User: The target is a CoA-binding protein from Campylobacterales, and the chain shown may be one domain of it. The binder is a 92-residue minibinder.
Target sequence: MLNNSQSKTIVDIIKKCKNIAVVGLSPNQNKPSYEVSKYLQERGYEIFPVYPKKCVILGKESVSSIRKINENVDLVLMFRKGEFATELIDDISAKGIKNFWLQLGITNDNVRLLCEELGINFVQDACIKIEINKMEIDKQTANQ
Starting binder: ESLLQRIKRYRAQAARLLRRLRRLKRRLRRAIRAGDEDGERRTRQKVKDTKQEIRALLVLAKILFRRRMREQGMKPGNDEQTEILQDEFNNL

The predicted pose of the binder on its target:
């Protein structure tokens, strides 16, 4: 078993975060970004779509940058290519956002080191929907 | 280590990587001229990785510079030394 410290960070994010900016949230219902975001919305998370084109996604108008979100943001969840994370960290730091998550299949080890330096909780290469399902299953077995 | 010392360290790292990037780009041109497909592929990957590392260091230096200015009660000023490195990077 690999020694992976992300497990505690993942649990803390899922339990404590409510307002999620989803970077690369596509209006195409067939995309993972849409499916995962809809799943989160169904569980009571507030979703703020970040997408280059202005449109309505999951009942919310998109914005082109997290800097344009007026509400407090607890977590940035990114479905863009890992290289984009380097550009995004400046906005995350400027807004005082404490949690940054790169979805399954997406990594950026340079940004991981930046987050360590900046005090930002970082998760990469993990699906938040899968992790929530695991926690719900574990909770059910612990209650028995 | 103070914020200023950290900023200087990350700038120095970026400068070293910019020199490496120049060498890698020359190597890449040589591999292309020689028809060395494996050398070209390997060198292109090293160029890409080096660029990503430089970008990360320059972003970090800018963030820490703004943080230092705020801690000193100063308006956000010109991060001139980091901008010189950024300009060099943009031209490569």
């Amino acid at each position: 078993m690999l020694n992976n410290s992300q497990s505690k960070t993942i649990v803390d994010i899922i339990k404590k975060c409510k307002n999620i900016a989803v970077v690369g949230l596509s209006p195409n219902q067939n995309k993972p970004s849409y499916e995962v975001s809809k799943y989160l919305q169904e569980r009571g998370y507030e979703i703020f779509p970040v997408y280059p084109k202005k449109c309505v996604i999951l009942g919310k108008e998109s914005v082109s940058s997290i800097r344009k979100i007026n509400e407090n943001v607890d977590l940035v969840l990114m479905f863009r290519k890992g290289e984009f994370a380097t550009e995004l960290i400046d906005d995350i730091s400027a807004k005082g956002i404490k949690n940054f998550w790169l979805q399954l299949g997406i990594t950026n080890d340079n940004v991981r080191l930046l987050c360590e330096e900046l005090g930002i909780n970082f998760v990469q290469d993990a699906c938040i929907k899968i992790e929530i399902n695991k926690m719900e299953i574990d909770k059910q077995t612990a209650n028995q | 280590e103070s914020l200023l010392q950290r900023i200087k360290r990350y700038r120095a790292q970026a400068a070293r990587l910019l020199r490496r990037l120049r060498r890698l780009k020359r190597r890449l041109r040589r591999a292309i001229r020689a028809g060395d497909e494996d050398g070209e592929r390997r060198t292109r990957q090293k160029v890409k990785d080096t660029k990503q590392e430089i970008r990360a260091l320059l972003v970090l230096a800018k963030i820490l510079f703004r943080r230092r200015m705020r801690e000193q009660g100063m308006k956000p000023g010109n991060d001139e030394q980091t901008e010189i490195l950024q300009d060099e990077f943009n031209n490569l």
Which part of the target does the binder sit on?

Expert: It sits on a helical surface of the target. Greasy residues (Ile89, Leu114, Leu118) lie among acidic ones (Glu83, Asp90, Glu117), with Thr86, Ser93 and Asn110 alongside. In the starting model, binder helix 1 brings Arg6 and Tyr10 to target Glu117. Helix 2 does the rest: Ala56, Leu60 and Ile63 cover the greasy part, Arg55 lies on Thr86, and Lys48, Gln52 and Arg66 meet acidic residues. All of this, poses and outcomes alike, is a structural model's likely but untested prediction.

User: Take Arg55Leu/Leu60Ala/Arg67Lys first, all on binder helix 2. How does that candidate compare with the starting design?

Expert: Predicted binding is weaker, so the starting design remains the incumbent. Leu60 had covered target Glu117 and Leu118; Ala60 reaches only Leu114. Leu55 still rests on Thr86, while Lys67 loses Arg67's slight touch on Ser93 and Leu118. The smaller side chain at 60 probably leaves greasy surface uncovered, though the three substitutions came together.

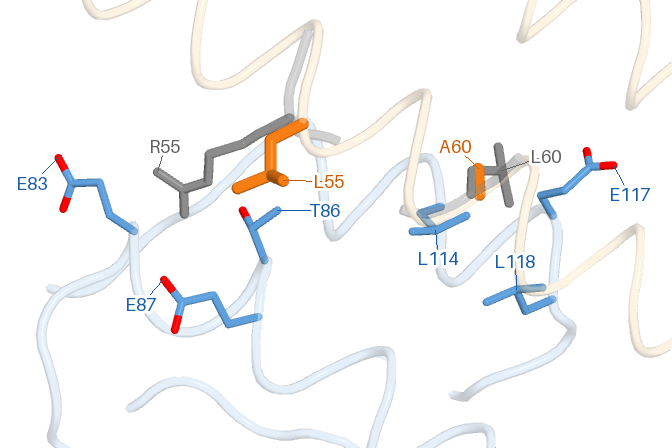
Arg55Leu and Leu60Ala beside target residues Thr86, Leu114, Glu117 and Leu118. In every panel, a dashed line is a polar contact in that particular model; the text goes by what most predictions agree on, which may be fewer bonds.

User: What about Leu60Asp/Arg66Gln/Arg67Gly, again on helix 2?

Expert: Predicted binding is much weaker, and the incumbent stays. The model no longer settles on a way to dock this binder, so there are no new contacts to read. The old ones were Leu60 on Glu117 and Leu118, and Arg66 in a salt bridge with Asp90. An acid at 60 would sit near the target's own Glu117, a likely repulsion, but the loss can't be divided among the three.

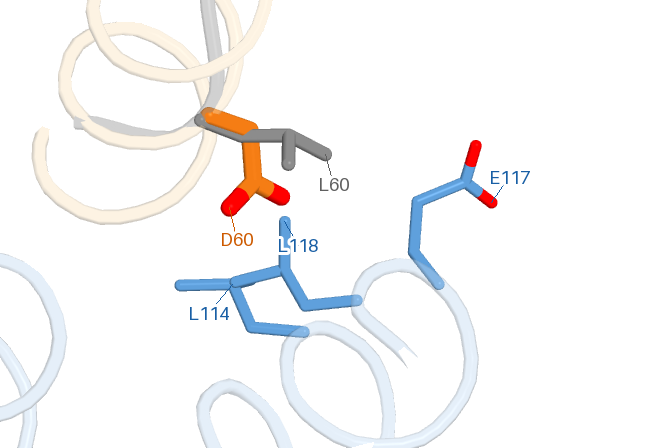
Leu60Asp, laid onto the earlier design's pose, near target Leu114, Glu117 and Leu118.

User: And Arg6Ala on helix 1, with Arg55Tyr/Leu60Phe on helix 2?

Expert: Much weaker predicted binding, with the incumbent unchanged. The docked arrangement becomes uncertain again. Before the change, Arg6 paired with Glu117, Arg55 lay on Thr86 and Leu60 covered Glu117 and Leu118. Alanine has no charge to offer Glu117, which may be part of the problem; the two aromatic residues can't be judged separately.

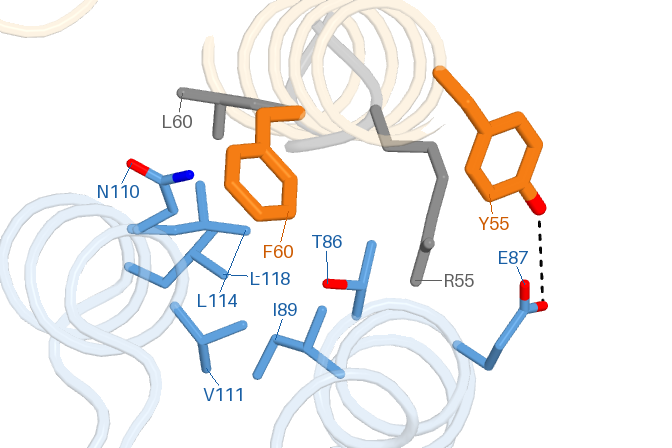
Leu60Phe and Arg55Tyr near target Thr86, Asn110, Leu114 and Leu118.

User: Suppose the changes are Arg6Lys/Ala56Val/Arg66Gln.

Expert: This candidate is also predicted to bind much more weakly, and the incumbent holds. No reliable pose emerges. Ala56 had fitted against target Asn110 and Leu114, and Arg66 had held Asp90. Glutamine is neutral, so it can't replace that salt bridge, yet Lys6 and the bulkier Val56 changed too, and blame stays shared.

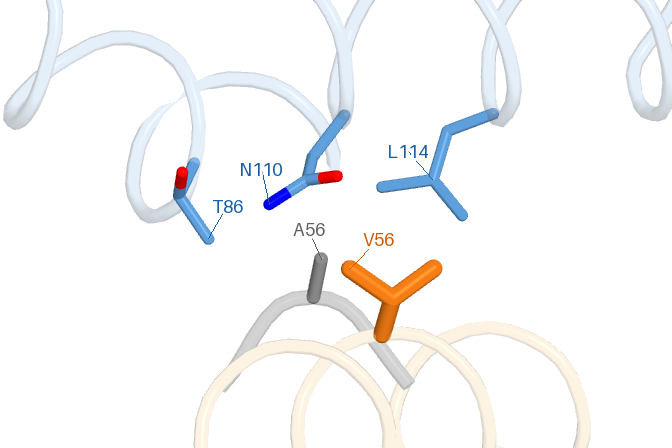
Ala56Val near target Thr86, Asn110 and Leu114.

User: Now Tyr10Leu on helix 1, plus Val59Asp/Arg66Gln on helix 2?

Expert: The prediction is for far weaker binding, and the incumbent is kept. Where the altered binder would sit is unclear. Tyr10 had hydrogen-bonded to Glu117 and lain against it; Val59 had only skimmed Thr86, Ile89 and Leu114. Asp59 puts a charge beside greasy residues, a plausible cost, though not one this trio isolates.

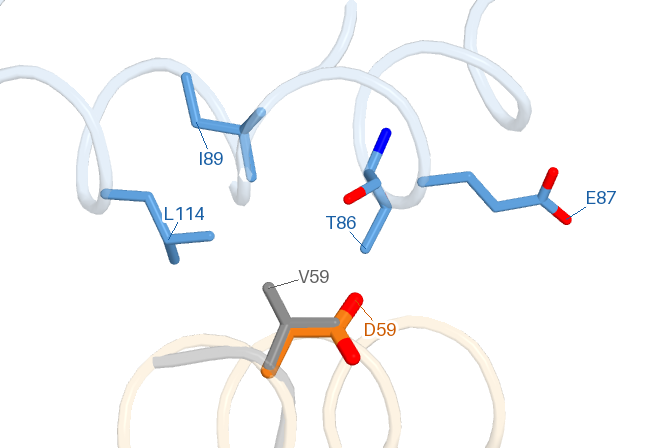
Val59Asp, laid onto the earlier design's pose, near target Thr86, Ile89 and Leu114.

User: What if the substitutions are more conservative: Tyr10Val/Ala56Leu/Ile63Met?

Expert: Predicted binding is again much weaker, with no change of incumbent. The model loses its confident placement. Ile63 had nestled against Asp90, Ser93 and Leu118, and Ala56 against Asn110 and Leu114. Leucine at 56 is considerably larger than alanine and may crowd that spot, but valine at 10 and methionine at 63 are equally open to suspicion.

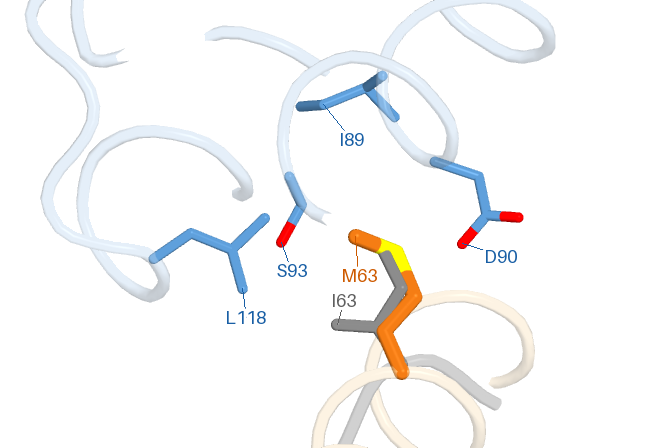
Ile63Met near target Ile89, Asp90, Ser93 and Leu118.

User: Consider Lys51Glu/Glu53Ala on helix 2 and Asp87Thr on helix 3.

Expert: Predicted binding is stronger, and this candidate becomes the incumbent. The contacts barely explain it. Positions 51 and 87 have no steady target contact before or after, and residue 53 grazes Asn110 in both versions. The gain belongs to the set of three, with its cause unknown.

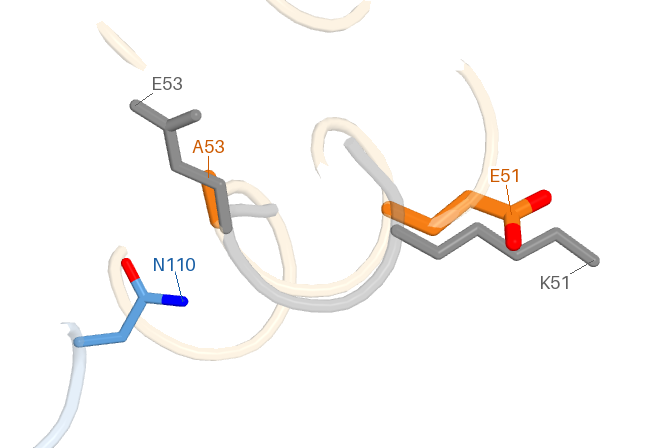
Glu53Ala and Lys51Glu, with target Asn110.

User: On that new incumbent, what do Gln52Val/Leu60Ile/Ile63Leu do?

Expert: They make predicted binding much weaker, so the incumbent stays. The pose is no longer dependable. Leu60 had covered Leu114, Glu117 and Leu118, Ile63 had covered Asp90, Ser93 and Leu118, and Gln52 had brushed Glu83 and Asn110. Since leucine and isoleucine are equally greasy, side-chain shape may matter here, but losing polar Gln52 could contribute too.

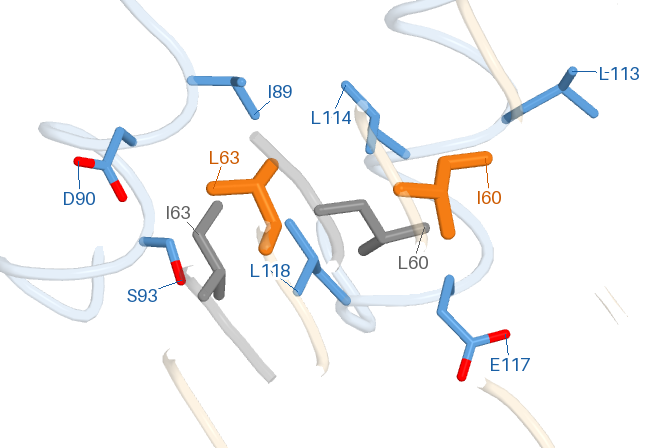
Ile63Leu and Leu60Ile near target Asp90, Ser93, Leu114, Glu117 and Leu118.

User: How about Arg6Tyr/Arg55Thr/Val59His?

Expert: Far weaker predicted binding; the incumbent is untouched. With no trustworthy pose, only the old contacts can be read: Arg6 paired with Glu117, Arg55 on Thr86, and Val59 lightly touching Thr86, Ile89, Asp90 and Leu114. Tyrosine at 6 gives up the positive charge facing Glu117, one likely cost among three changes.

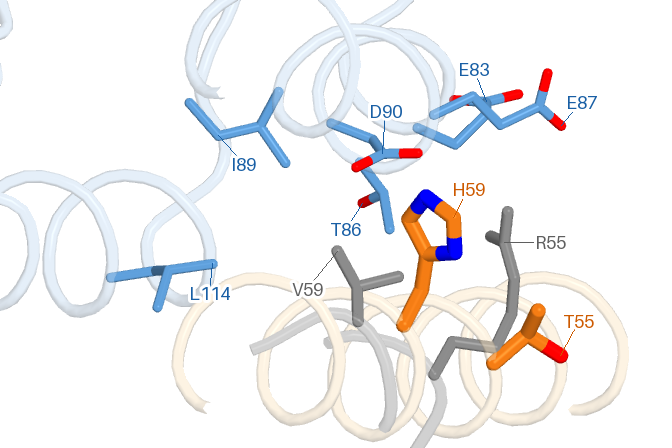
Val59His and Arg55Thr near target Thr86, Ile89, Asp90 and Leu114.

User: Then Arg6Lys/Leu60Tyr/Leu64Glu?

Expert: Here too predicted binding drops sharply, and the incumbent remains. The model can't place the binder with confidence. Leu60 had been pressed against Leu114, Glu117 and Leu118, with Leu64 just touching Leu118. Glu64 would bring a charge to a greasy neighbour, which probably doesn't help, but Tyr60 and Lys6 are also new.

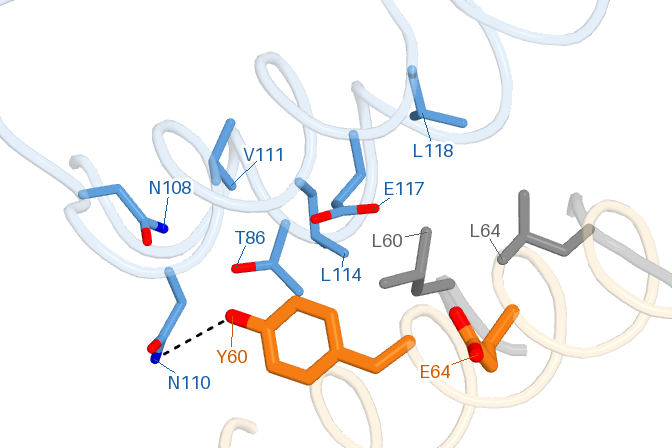
Leu60Tyr and Leu64Glu near target Leu114, Glu117 and Leu118.

User: And Arg6Lys/Ala53Met/Val59Leu?

Expert: Predicted binding is much weaker, and the incumbent stands, but this time the interface can still be read. Lys6 keeps the salt bridge to Glu117 and also lies against it. Met53 still only grazes Asn110. Leu59 now presses on Ile89 and Asp90, while neighbouring Ile63 loses its contact with Asp90. The larger residue at 59 may be displacing Ile63, though that is a modest change for so large a drop.

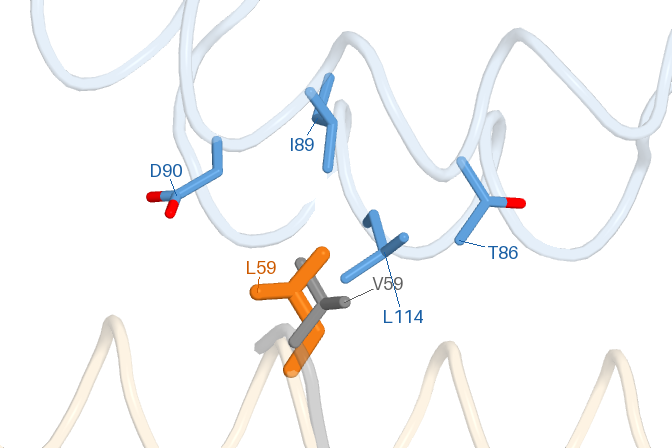
Val59Leu near target Thr86, Ile89, Asp90 and Leu114.

User: What does Ile63Leu do alone?

Expert: Alone, it makes predicted binding much weaker; the incumbent is retained. Ile63 had touched Asp90, Ser93 and Leu118, and with Leu63 the model finds no firm pose. Nothing else changed, so the loss is this substitution's own. The two side chains match in size and greasiness, which suggests that branching shape counts here.

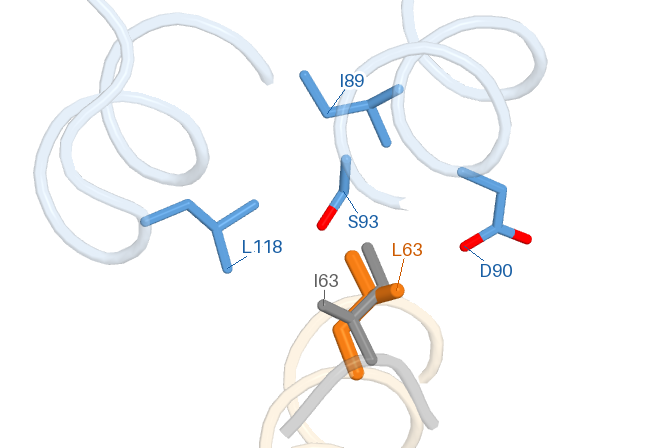
Ile63Leu near target Ile89, Asp90, Ser93 and Leu118.

User: Next, Arg6Tyr/Gln52Arg/Leu60Gln.

Expert: Much weaker predicted binding, and the same incumbent. The pose is lost, and with it Arg6's salt bridge to Glu117 and Leu60's cover over Leu114, Glu117 and Leu118. A polar glutamine is probably a poor substitute for leucine against those two leucines, but its share of the loss can't be separated out.

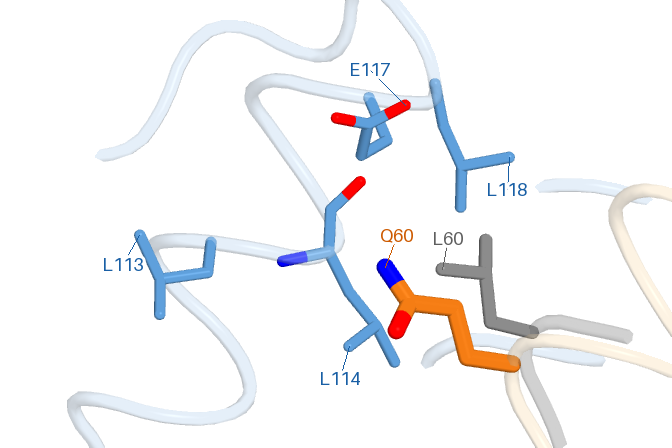
Leu60Gln, laid onto the earlier design's pose, near target Leu114, Glu117 and Leu118.

User: Arg6Lys has appeared only in company so far. What does it do by itself?

Expert: By itself it gives stronger predicted binding, and it is carried forward as the new incumbent. Arg6 made a salt bridge with Glu117; Lys6 keeps that and also lies against the same residue. The positive charge is preserved, and the closer contact may account for the gain. Lysine at 6 is therefore unlikely to be what sank the earlier combinations.

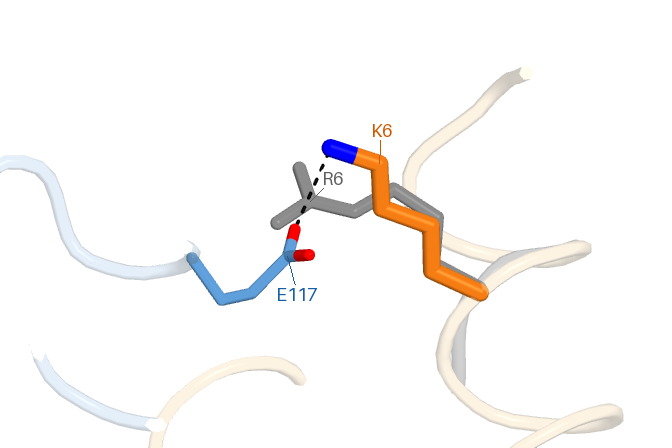
Arg6Lys beside target Glu117.

User: With Lys6 in place, consider Tyr10Trp/Lys48Ile/Leu60Val.

Expert: Predicted binding falls a long way, so the incumbent stays. No clear docking survives. Tyr10 had hydrogen-bonded to Glu117, Lys48 had paired with Glu83, and Leu60 had covered Leu114, Glu117 and Leu118. Isoleucine has no charge for Glu83, a likely loss, alongside two other changes at contact positions.

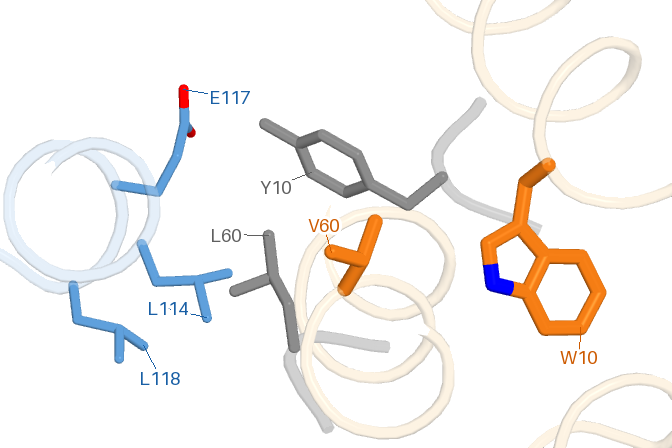
Leu60Val and Tyr10Trp near target Leu114, Glu117 and Leu118.

User: And Tyr10Asn/Gln52His/Arg67Met?

Expert: Predicted binding is about the same, and the incumbent is kept. Asn10 loses Tyr10's contacts with Glu117, but the binder's Arg9 now forms a salt bridge there, which may compensate. His52 only brushes Glu83 and Asn110, and Met67 still grazes Leu118. Elsewhere, Ile63 gains Ile89, Arg55 lets go of Thr86, and the binder's Glu1 comes unhelpfully close to Glu117.

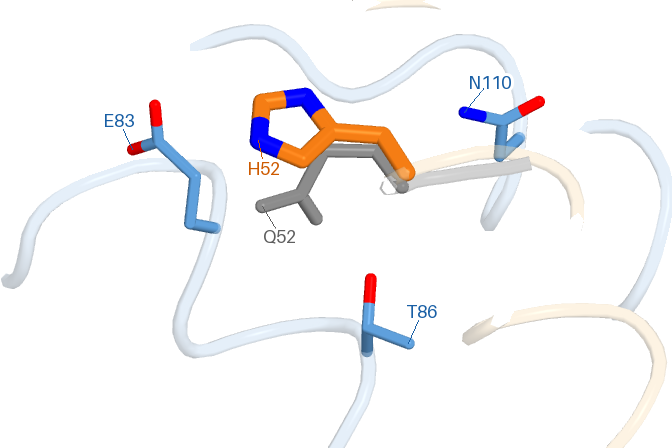
Gln52His near target Glu83, Thr86 and Asn110.

User: What about Lys6Tyr/Tyr10Glu on helix 1, with Ala53Gln on helix 2?

Expert: Predicted binding is much weaker, and the incumbent remains. Neither Tyr6 nor Glu10 keeps a steady contact, so both links to Glu117 vanish. Gln53 grazes Asn110 as Ala53 did, Arg55 leaves Thr86, and a new salt bridge from binder Lys62 to Asp90 doesn't make up the difference. Removing a positive charge and adding a negative one near Glu117 probably drives helix 1 away.

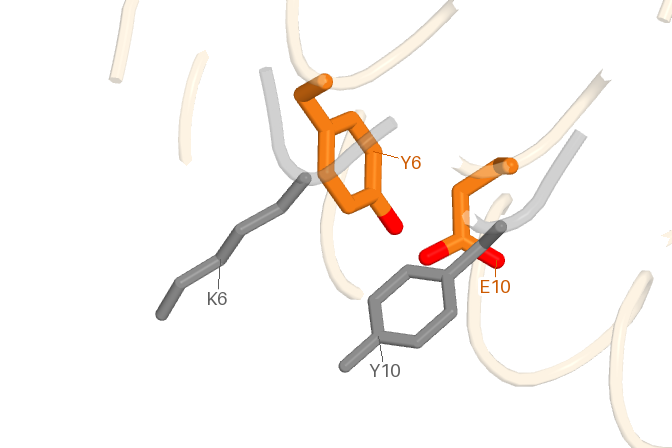
Lys6Tyr and Tyr10Glu, with the earlier binder laid onto the new pose; no target residue is close enough to be drawn.

User: Now Ala14Val on helix 1 and Lys46Arg/Arg55Lys on helix 2?

Expert: Predicted binding is stronger, and this candidate takes over as the incumbent. Lys55 lies on Thr86 just as Arg55 did, and positions 14 and 46 have no steady target contact in either version. The listed contacts therefore don't explain the improvement, which belongs to the trio.

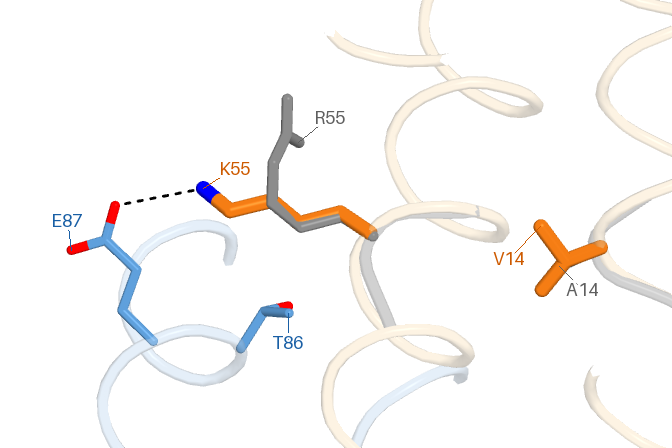
Arg55Lys and Ala14Val, with target Thr86 and Glu87.

User: And Val59Glu/Leu60Gln/Arg67Glu on top of that?

Expert: Much weaker predicted binding, and the incumbent is unchanged. The model offers no firm pose. Val59 had skimmed Thr86, Ile89 and Asp90, Leu60 had covered Leu114, Glu117 and Leu118, and Arg67 had brushed Ser93 and Leu118. Two new acids on a surface that already holds Asp90 and Glu117 probably meet repulsion.

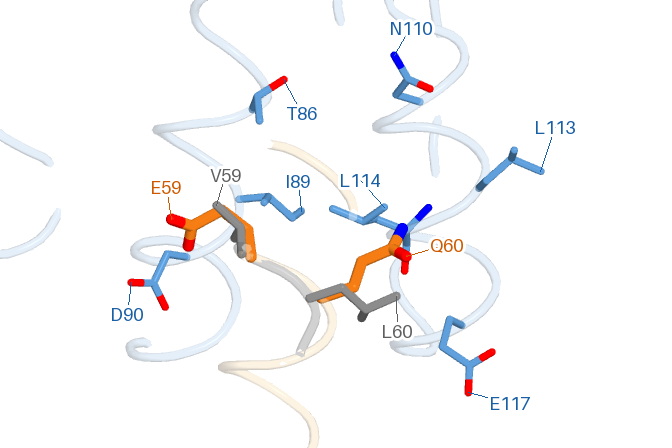
Leu60Gln and Val59Glu, laid onto the earlier design's pose, near target Thr86, Ile89, Asp90, Leu114 and Glu117.

User: Which design finishes as the best, and how does it differ from the start?

Expert: The incumbent from the Ala14Val/Lys46Arg/Arg55Lys step. It also carries Arg6Lys, Lys51Glu, Glu53Ala and Asp87Thr, and its predicted binding is much stronger than the starting design's.
Final binder: ESLLQKIKRYRAQVARLLRRLRRLKRRLRRAIRAGDEDGERRTRQRVKDTEQAIKALLVLAKILFRRRMREQGMKPGNDEQTEILQTEFNNL

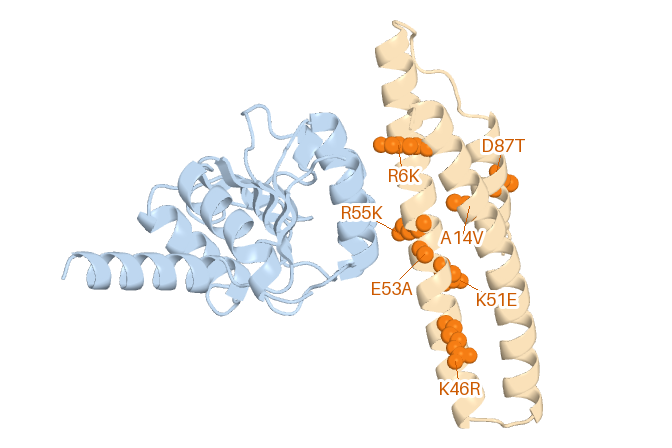
The whole final complex, with the target in pale blue, the binder in pale orange and the side chains that differ from the start as orange spheres.

User: So what does this target want from a binder?

Expert: The predictions favor a greasy strip on helix 2 framed by positive charges. Ile63 is the clearest case: even leucine alone is predicted to cost a great deal. Leu60 looks nearly as particular, since smaller, branched, aromatic, polar and acidic replacements all accompany losses, though never alone. Keep Ala56 small and Val59 modest and uncharged; larger residues at either, or charged ones at 59, appear only in weaker candidates.

Around that strip, match the target's acids with bases. Lysine at 6 is favored for Glu117, and its benefit over arginine is isolated. Lys48 for Glu83 and Arg66 for Asp90 are worth keeping, although their replacements were tested only in combinations. At 55, lysine or arginine rests well on Thr86.

Tyr10 is useful but perhaps replaceable, since asparagine came out even when Arg9 took over Glu117. Gln52 likewise tolerates histidine in that same set. Avoid adding acids on the face near Glu117 and Asp90. Finally, substitutions away from the contacts accompanied two of the gains, for reasons the interface doesn't show, so positions outside it deserve testing too.